# An antibody Fv against a BON domain-containing protein from Planctomycetota

Target sequence: MQYRWSTQSSDTKEQKPGELSDLVERIEKALSRNPYVPKRRLRIETHDGRVVVRGVVHSYFQKQMVQETLRKVEGIEEICNELEVASR

Starting design, with each chain numbered sequentially: VH: QVQLVQSGAEVKKPGASVKVSCKASGYSFDKFPIHWVRQAPGQRLEWMGWILIAIDLTKYSQKFQGRVTITRDTSASTAYMELSSLRSEDTAVYYCAGLEADPDGNLKIAYWGQGTLVTVSS VL: DIQMTQSPSTLSASVGDRVTITCRASQSISSYLAWYQQKPGKAPKLLIYDASTLQSGVPSRFSGSGSGTEFTLTISSLQPDDFATYYCQQLYTTTVTFGQGTKVEIK

This is the structural model for those sequences.
Amino acid sequence: MQYRWSTQSSDTKEQKPGELSDLVERIEKALSRNPYVPKRRLRIETHDGRVVVRGVVHSYFQKQMVQETLRKVEGIEEICNELEVASR
Amino acid sequence: QVQLVQSGAEVKKPGASVKVSCKASGYSFDKFPIHWVRQAPGQRLEWMGWILIAIDLTKYSQKFQGRVTITRDTSASTAYMELSSLRSEDTAVYYCAGLEADPDGNLKIAYWGQGTLVTVSS
Amino acid sequence: DIQMTQSPSTLSASVGDRVTITCRASQSISSYLAWYQQKPGKAPKLLIYDASTLQSGVPSRFSGSGSGTEFTLTISSLQPDDFATYYCQQLYTTTVTFGQGTKVEIK
């Protein structure tokens, strides 16, 4: 599974560096351990606790599974699931 | 050979809780969801929820409104379903079932436990 | 939740009959539909998944068709072992739902 981070993201000095690093690590770990998360080319961006996921999946089950996986991760304040469902 | 073996029948009083176990063998227990489905006498199959064992990710049916809790013990290859505040309507056979993908990625719920009868009576 | 409605609720048939059971979804579920057979006191047995794919070990007299909102299970020549209750089930979303069942009885 591959992840892309579009930003280094936090501009504030009051953010605890370990907490942001922990969030990114928790996201990557959770997605990599879920067999229903596509193995290819998810694009994941974080913006101060907001997570945006983009890419193509083959079923609503997969799209929803990504949503449910991210919902489990502590520290995410908002999930923007922009995955496209392409039928086969 | 994949097997899901459930705990034995239980008799409970209204207001009590029940916890049913589902032990897996030959199944990639930590990779695919285990579903819980019940069936009251003469009624349809009713989905209760699932758990993806590896990351303790759960999803519950809206109907059970916080009464159901699905957990796991990965060292024992076992999933559990606990239903609280039991009512006579909860009298049913409770099944665990394993979801998997075929080689083309199509999902199916192919493996079923033998069922656990839970009887709720005053 | 996606509602699944089967018809008929009960069907009387003889050995050798062609049997057709219909399942309707309350919204499109593409092809993500399964069919199960269940006999009294037994767990459901998967027959068909992805609308038309036959599960390993299931006799070829069973077939499934449909997409979107309308689906059909067909038994081309009913056998004594086929008297049972049949359920459809969607797996289009992570929230699973089943039809109410169709009981196939001996005439």

All structures and outcomes here are computed rather than measured, with each mutation's effect inferred from how a prediction model rates the interface.

## The light-chain loops

Q: What happens with heavy-chain D to A at position 56, plus light-chain Y to F at positions 32 and 92?

A: The candidate comes out behind the starting design in the prediction. Light-chain Y32 and Y92 rest against target S59 and Y60, while heavy-chain D56 grazes target K72. The mutations remove two hydroxyls and a charge, but the candidate cannot be placed reliably, so the cause is unclear.

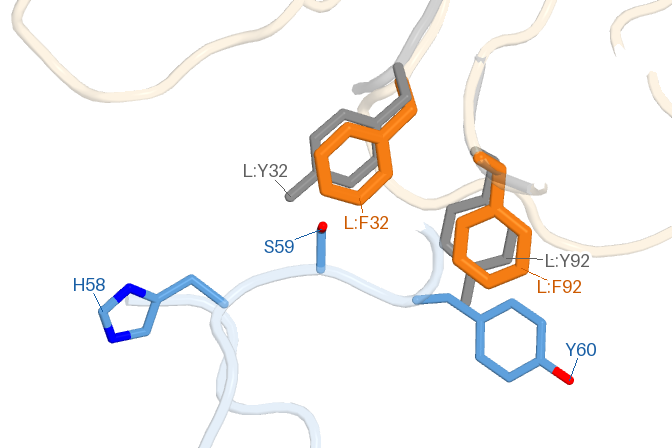
Light-chain Y to F at positions 32 and 92 near target H58, S59 and Y60, with old side chains gray, new ones orange and target residues blue. Each close-up shows one of several predicted models, with close polar atoms joined by dashes; the description keeps to bonds found in a majority of the models.

Q: What about heavy-chain L to S at position 99 with light-chain T to E at position 94?

A: The pair is predicted to destabilize the complex, and its placement is uncertain. Heavy-chain L99 lies against target Y36 and F61; light-chain T94 touches target F61 and hydrogen-bonds to target Q64. Serine offers those rings less surface, and glutamate may fit poorly where a compact threonine sat.

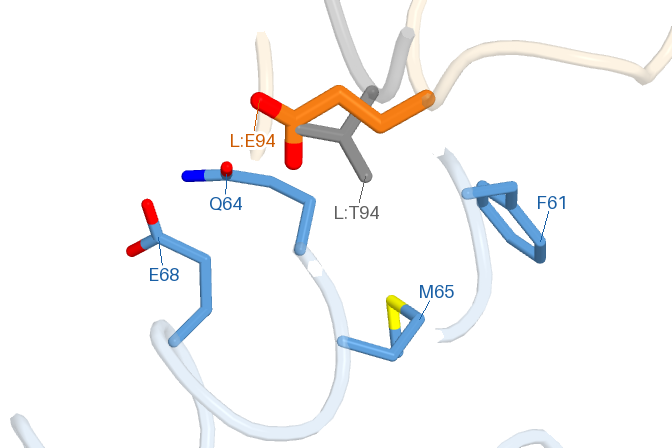
Light-chain T to E at position 94, with target F61, Q64, M65 and E68.

## CDR-H2 and the surrounding loops

Q: How do heavy-chain D to N at position 56 and L to F at position 57 fare with light-chain L to M at position 91?

A: They come out far behind in the prediction, with no dependable binding geometry. Heavy-chain D56 and light-chain L91 only brush the target, whereas heavy-chain L57 nestles against target E68 and K72. A rigid ring may not fit there.

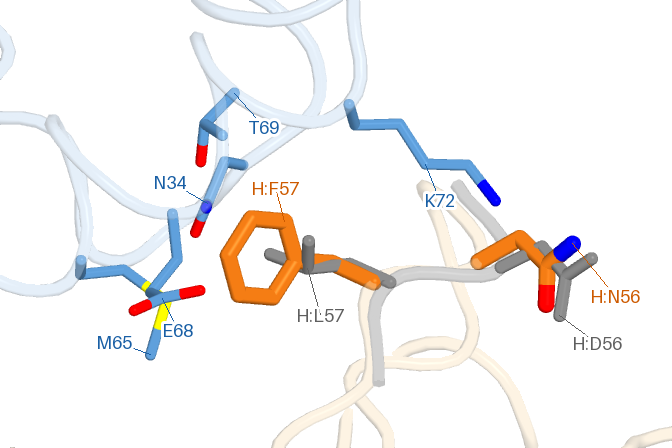
Heavy-chain L to F at position 57 and D to N at position 56, overlaid on the earlier pose near target E68, T69 and K72.

Q: What follows from heavy-chain K to N at position 31 and L to V at position 107?

A: The prediction is essentially unchanged, so the starting design stays. Heavy-chain N31 forms a backbone hydrogen bond with target Y36, which lysine only skimmed. The shorter heavy-chain V107 loses leucine's hold on target Y36 and F61. Gain and loss may cancel.

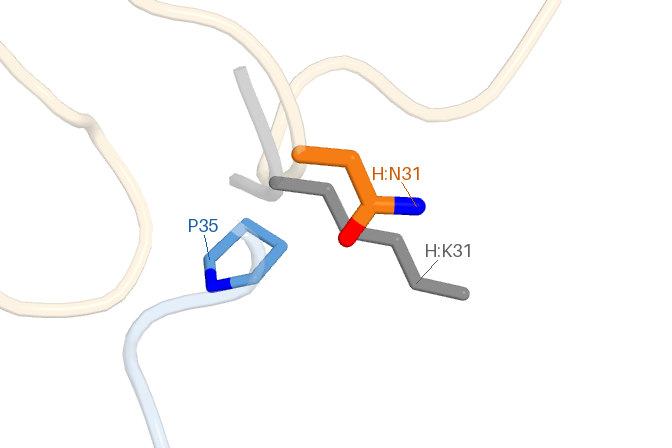
Heavy-chain K to N at position 31, beside target P35.

Q: What about heavy-chain L to R at position 57 with light-chain Y to M at position 92?

A: This is predicted to destabilize the complex greatly, and no trustworthy pose emerges. Arginine could pair with target E68, but also brings positive charge near target K72. Methionine removes the light-chain ring that met target Y60. Either could contribute.

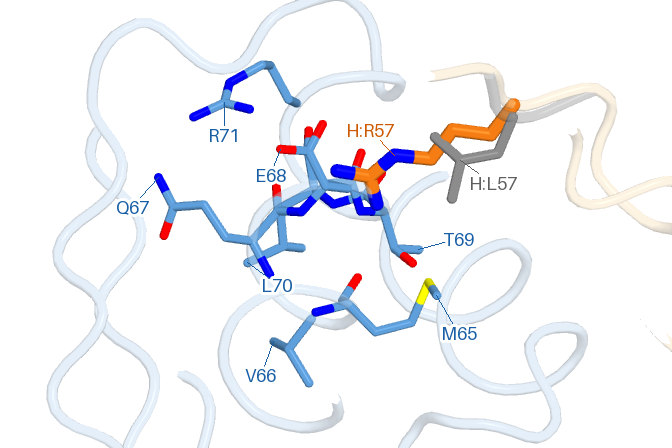
Heavy-chain L to R at position 57, overlaid on the earlier pose beside target M65 through R71.

Q: How does heavy-chain L to V at position 52 fare with light-chain Y to E at position 32?

A: This candidate comes out ahead in the prediction and becomes the running best. Heavy-chain position 52 trades contact with target N34 and P35 for target M65, a hydrophobic partner suited to valine. Light-chain E32 only grazes target S59. The smaller valine may let the loop settle better, though neither mutation is tested alone.

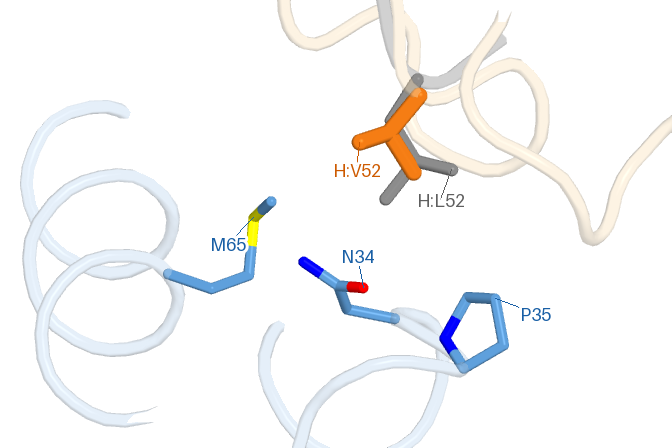
Heavy-chain L to V at position 52, with target N34, P35 and M65.

Q: What happens with heavy-chain D to W at position 56 and L to H at position 57?

A: In the prediction, they fall far behind the running best, leaving the docking unresolved. Two rings now occupy the stretch facing target E68 and K72. Crowding, or losing leucine's nonpolar fit, could explain the drop.

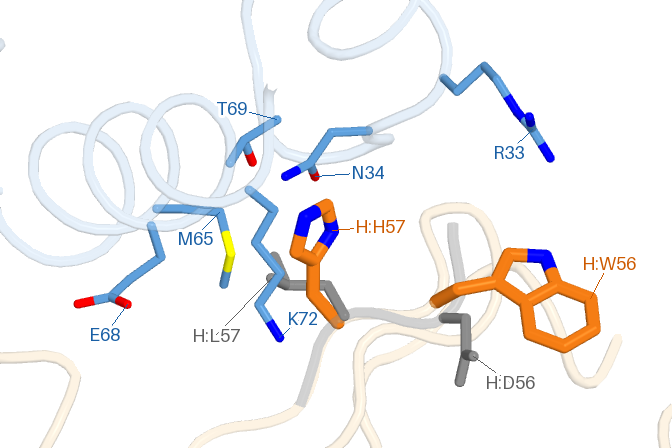
Heavy-chain D to W at position 56 and L to H at position 57, near target E68, T69 and K72.

Q: And heavy-chain I to T at position 55 with light-chain Y to T at position 92?

A: A large destabilization is predicted, with no reliable placement. Heavy-chain I55 leans on target R33 and N34. Light-chain Y92 meets target Y60 and shares a backbone hydrogen bond with target F61. Threonine offers less surface at both sites, perhaps loosening both ends of the interface.

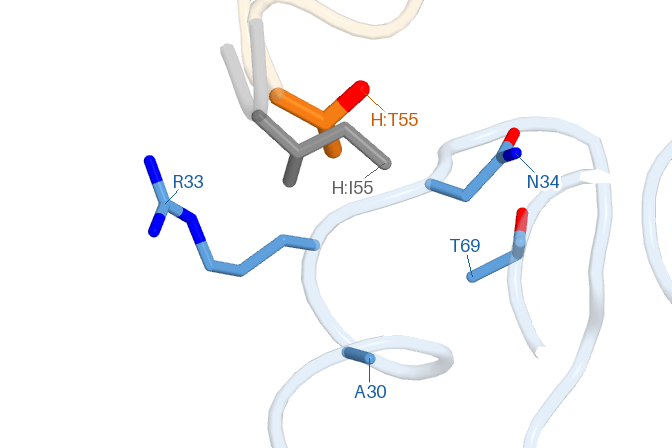
Heavy-chain I to T at position 55, with target A30, R33, N34 and T69.

Q: What do heavy-chain W to M at position 50, V to F at position 52 and D to Q at position 104 do?

A: They are predicted to destabilize the complex. Heavy-chain M50 loses tryptophan's contact with target M65, and heavy-chain Q104 drops a backbone hydrogen bond to target R88. Heavy-chain F52 reaches target N34, Y36 and M65, but heavy-chain K59 loses its salt bridge to target E68. New contacts, including a salt bridge from light-chain D50 to target R88, apparently do not compensate.

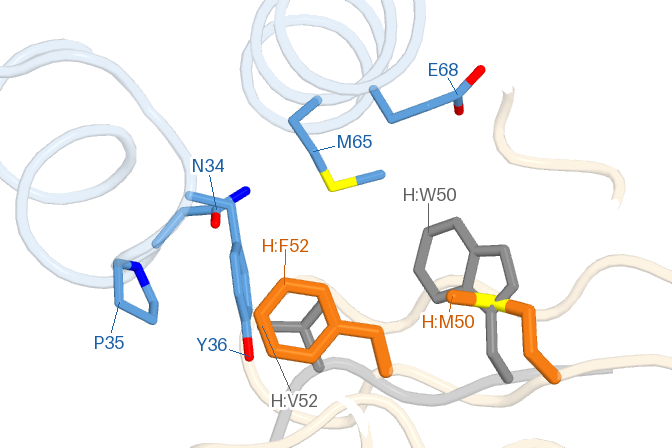
Heavy-chain V to F at position 52 and W to M at position 50, near target Y36, M65 and E68.

Q: What about heavy-chain L to D at position 57 and K to R at position 59?

A: The candidate lands far behind in the prediction, its pose uncertain. Arginine keeps the positive charge that pairs with target E68. Aspartate, however, replaces a nonpolar contact with a negative charge beside that same glutamate, making it the likelier culprit.

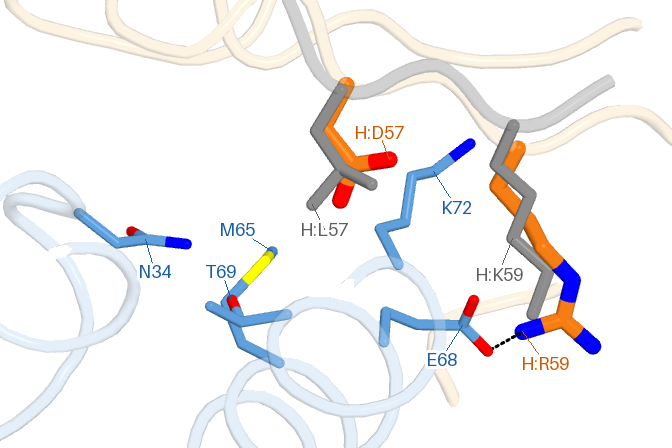
Heavy-chain L to D at position 57 and K to R at position 59, near target M65, E68 and K72.

## Around target Y36

Q: How do heavy-chain P to L at position 33, A to L at position 101 and L to W at position 107 fare?

A: Together they are predicted to stabilize the complex, giving a new running best. Heavy-chain L33 keeps contact with target Y36 and adds a backbone hydrogen bond, plausibly because leucine has the amide hydrogen that proline lacks. Heavy-chain L101 presses against that tyrosine, while heavy-chain W107 leaves it but stays on target F61. Heavy-chain K31 also gains a backbone bond to target Y36.

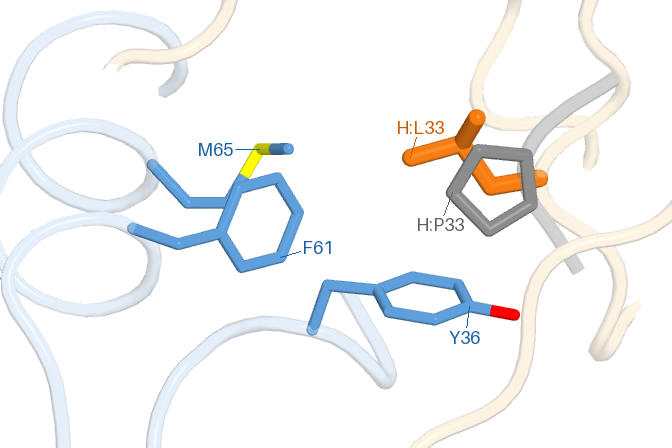
Heavy-chain P to L at position 33, with target Y36, F61 and M65.

Q: What follows from heavy-chain K to M at position 31 and I to E at position 55?

A: This pair comes out behind in the prediction. Heavy-chain M31 keeps the backbone bond to target Y36 and adds contact with target P35. Heavy-chain E55 leaves target R33 and N34, instead touching target A30 and making a backbone bond with target K72. Light-chain T94 also loses target E68. Giving up isoleucine's nonpolar fit may be the main cost.

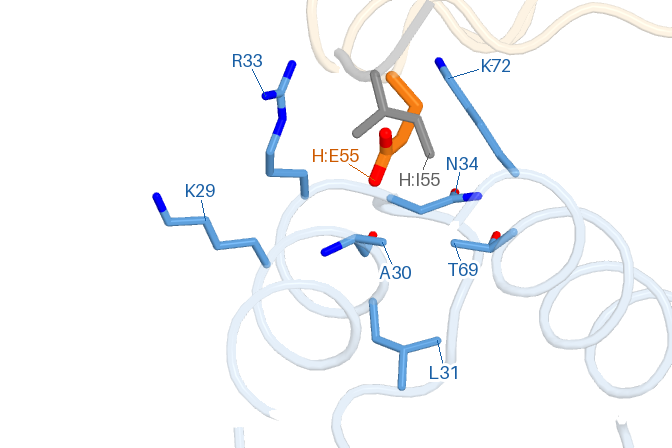
Heavy-chain I to E at position 55, near target A30, R33, N34 and K72.

Q: What happens with heavy-chain L to Q at position 99 and E to S at position 100?

A: The prediction puts this candidate ahead, and it becomes the running best. Heavy-chain Q99 releases target F61 but keeps its contact and backbone bond with target Y36, which heavy-chain position 100 still only skims. Light-chain T94 gains hydrogen bonds to target Q64 as light-chain E32 loses its contacts. The benefit may come from this shift across the interface.

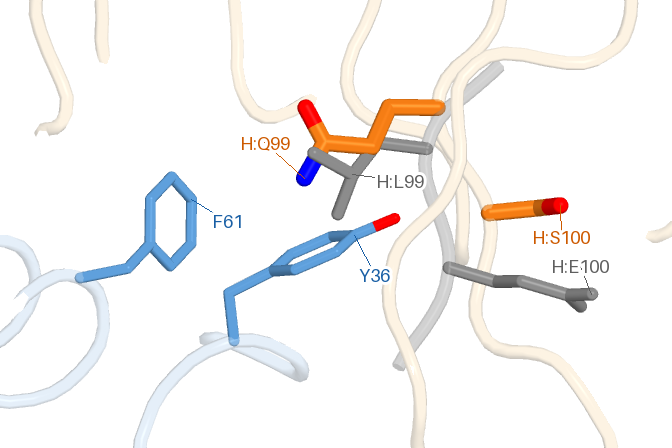
Heavy-chain L to Q at position 99 and E to S at position 100, with target Y36 and F61.

## The flanking loops and CDR-H3

Q: What about heavy-chain L to S at position 57 with light-chain Y to M at position 92?

A: The complex is predicted to be destabilized. Light-chain M92 preserves tyrosine's contacts with target Y60 and F61. Heavy-chain S57 only brushes target K72, where leucine covered target E68, T69 and K72, and heavy-chain D56 loses its backbone bond to that lysine. This points toward position 57.

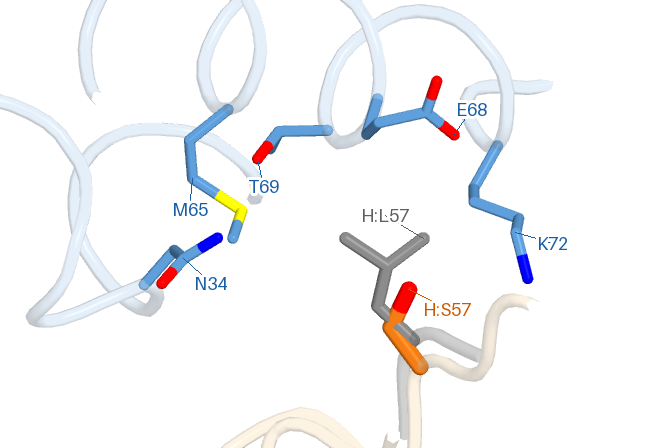
Heavy-chain L to S at position 57, near target E68, T69 and K72.

Q: How do heavy-chain S to E at position 100, L to A at position 101 and W to L at position 107 fare?

A: The prediction is level, and the running best stays. These mutations restore starting residues: heavy-chain A101 meets target P35 and Y36, and heavy-chain L107 still reaches target F61. That suggests the earlier gains owe more to heavy-chain L33 and Q99, which remain.

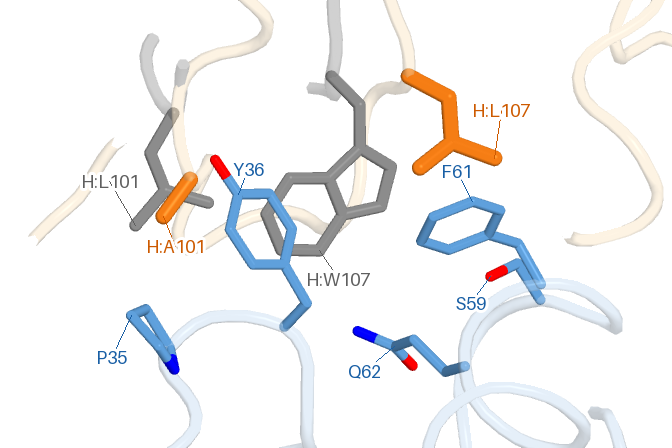
Heavy-chain L to A at position 101 and W to L at position 107, near target P35, Y36 and F61.

Q: What do heavy-chain D to L at position 30 and K to A at position 31 do with light-chain T to H at position 94?

A: They come out behind in the prediction. Heavy-chain L30 remains peripheral, and heavy-chain A31 keeps the backbone bond to target Y36. Light-chain H94 still touches target Q64 but loses threonine's hydrogen bonds to it, along with contact with target F61 and M65. The ring seems too bulky here.

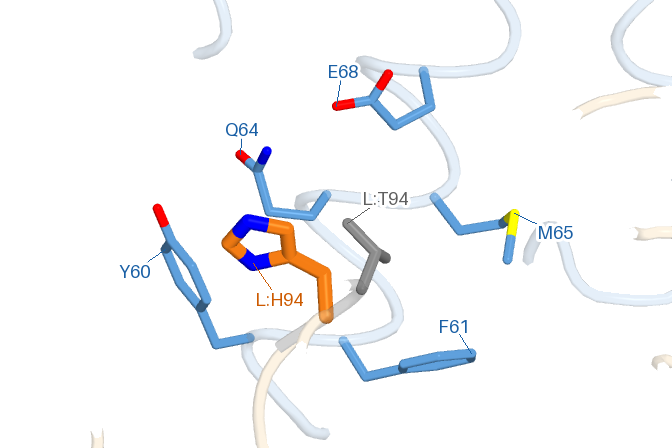
Light-chain T to H at position 94, near target F61, Q64 and M65.

Q: And heavy-chain D to Q at position 56 with L to A at position 101?

A: Predicted stability hardly moves, so neither is kept. Heavy-chain Q56 loses the backbone bond to target K72, while heavy-chain A101 stays against target Y36 and adds a backbone bond there. Neither original side chain appears essential.

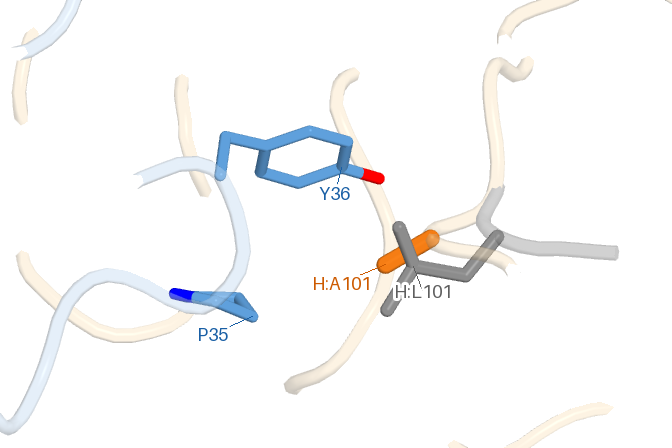
Heavy-chain L to A at position 101, with target P35 and Y36.

Q: What happens with heavy-chain D to K at position 30 and light-chain L to T at position 91?

A: The prediction shows no real change, and the running best stands. Before and after, these positions only graze target P35 and F61, respectively, which probably explains why even a charge reversal is tolerated.

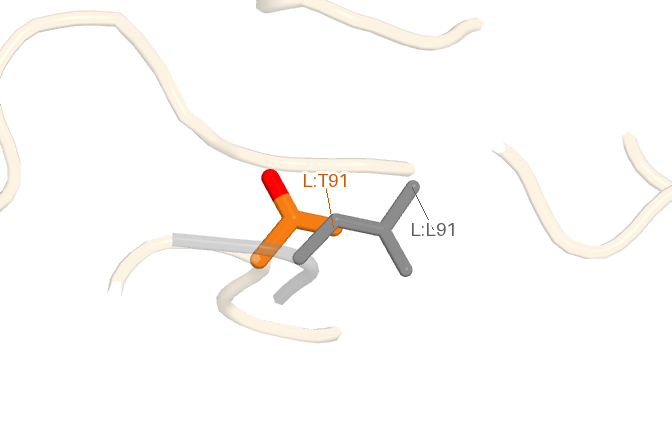
Light-chain L to T at position 91, with no target residue close enough to draw.

## The whole interface

The overall best carries heavy-chain L33, V52, Q99, S100, L101 and W107 with light-chain E32. It comes out far ahead of the start in the prediction, with a confidently modelled interface.

Final design: VH: QVQLVQSGAEVKKPGASVKVSCKASGYSFDKFLIHWVRQAPGQRLEWMGWIVIAIDLTKYSQKFQGRVTITRDTSASTAYMELSSLRSEDTAVYYCAGQSLDPDGNWKIAYWGQGTLVTVSS VL: DIQMTQSPSTLSASVGDRVTITCRASQSISSELAWYQQKPGKAPKLLIYDASTLQSGVPSRFSGSGSGTEFTLTISSLQPDDFATYYCQQLYTTTVTFGQGTKVEIK

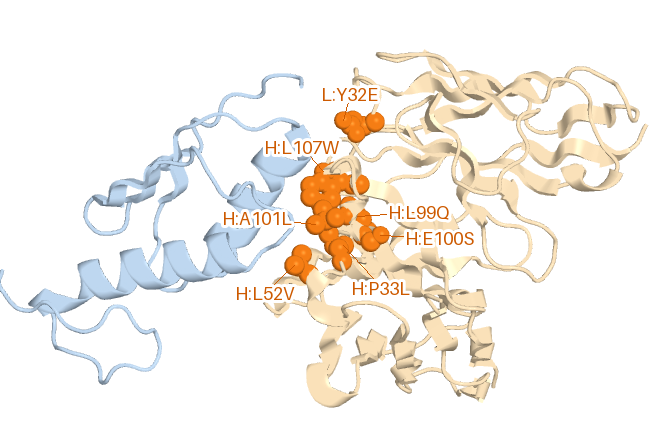
The final complex, with the target pale blue, the binder pale orange and side chains that differ from the start as orange spheres.

The predictions favor surrounding target Y36 with backbone hydrogen bonds and close contact, using leucine at heavy-chain position 33 and glutamine at 99. Heavy-chain positions 101 and 107 accept more than one hydrophobic size.

In CDR-H2, they favor heavy-chain W50 and a compact V52 against target M65, nonpolar I55 beside target R33 and N34, and K59 paired with target E68. Heavy-chain L57 looks especially sensitive: every candidate replacing it falls behind, although each carries other mutations.

On the light chain, they favor Y92 against target Y60 and the small, hydrogen-bonding T94 at target Q64. They argue against polar or charged residues at heavy-chain position 55; rings, charges or serine at heavy-chain position 57; and glutamate or histidine at light-chain position 94.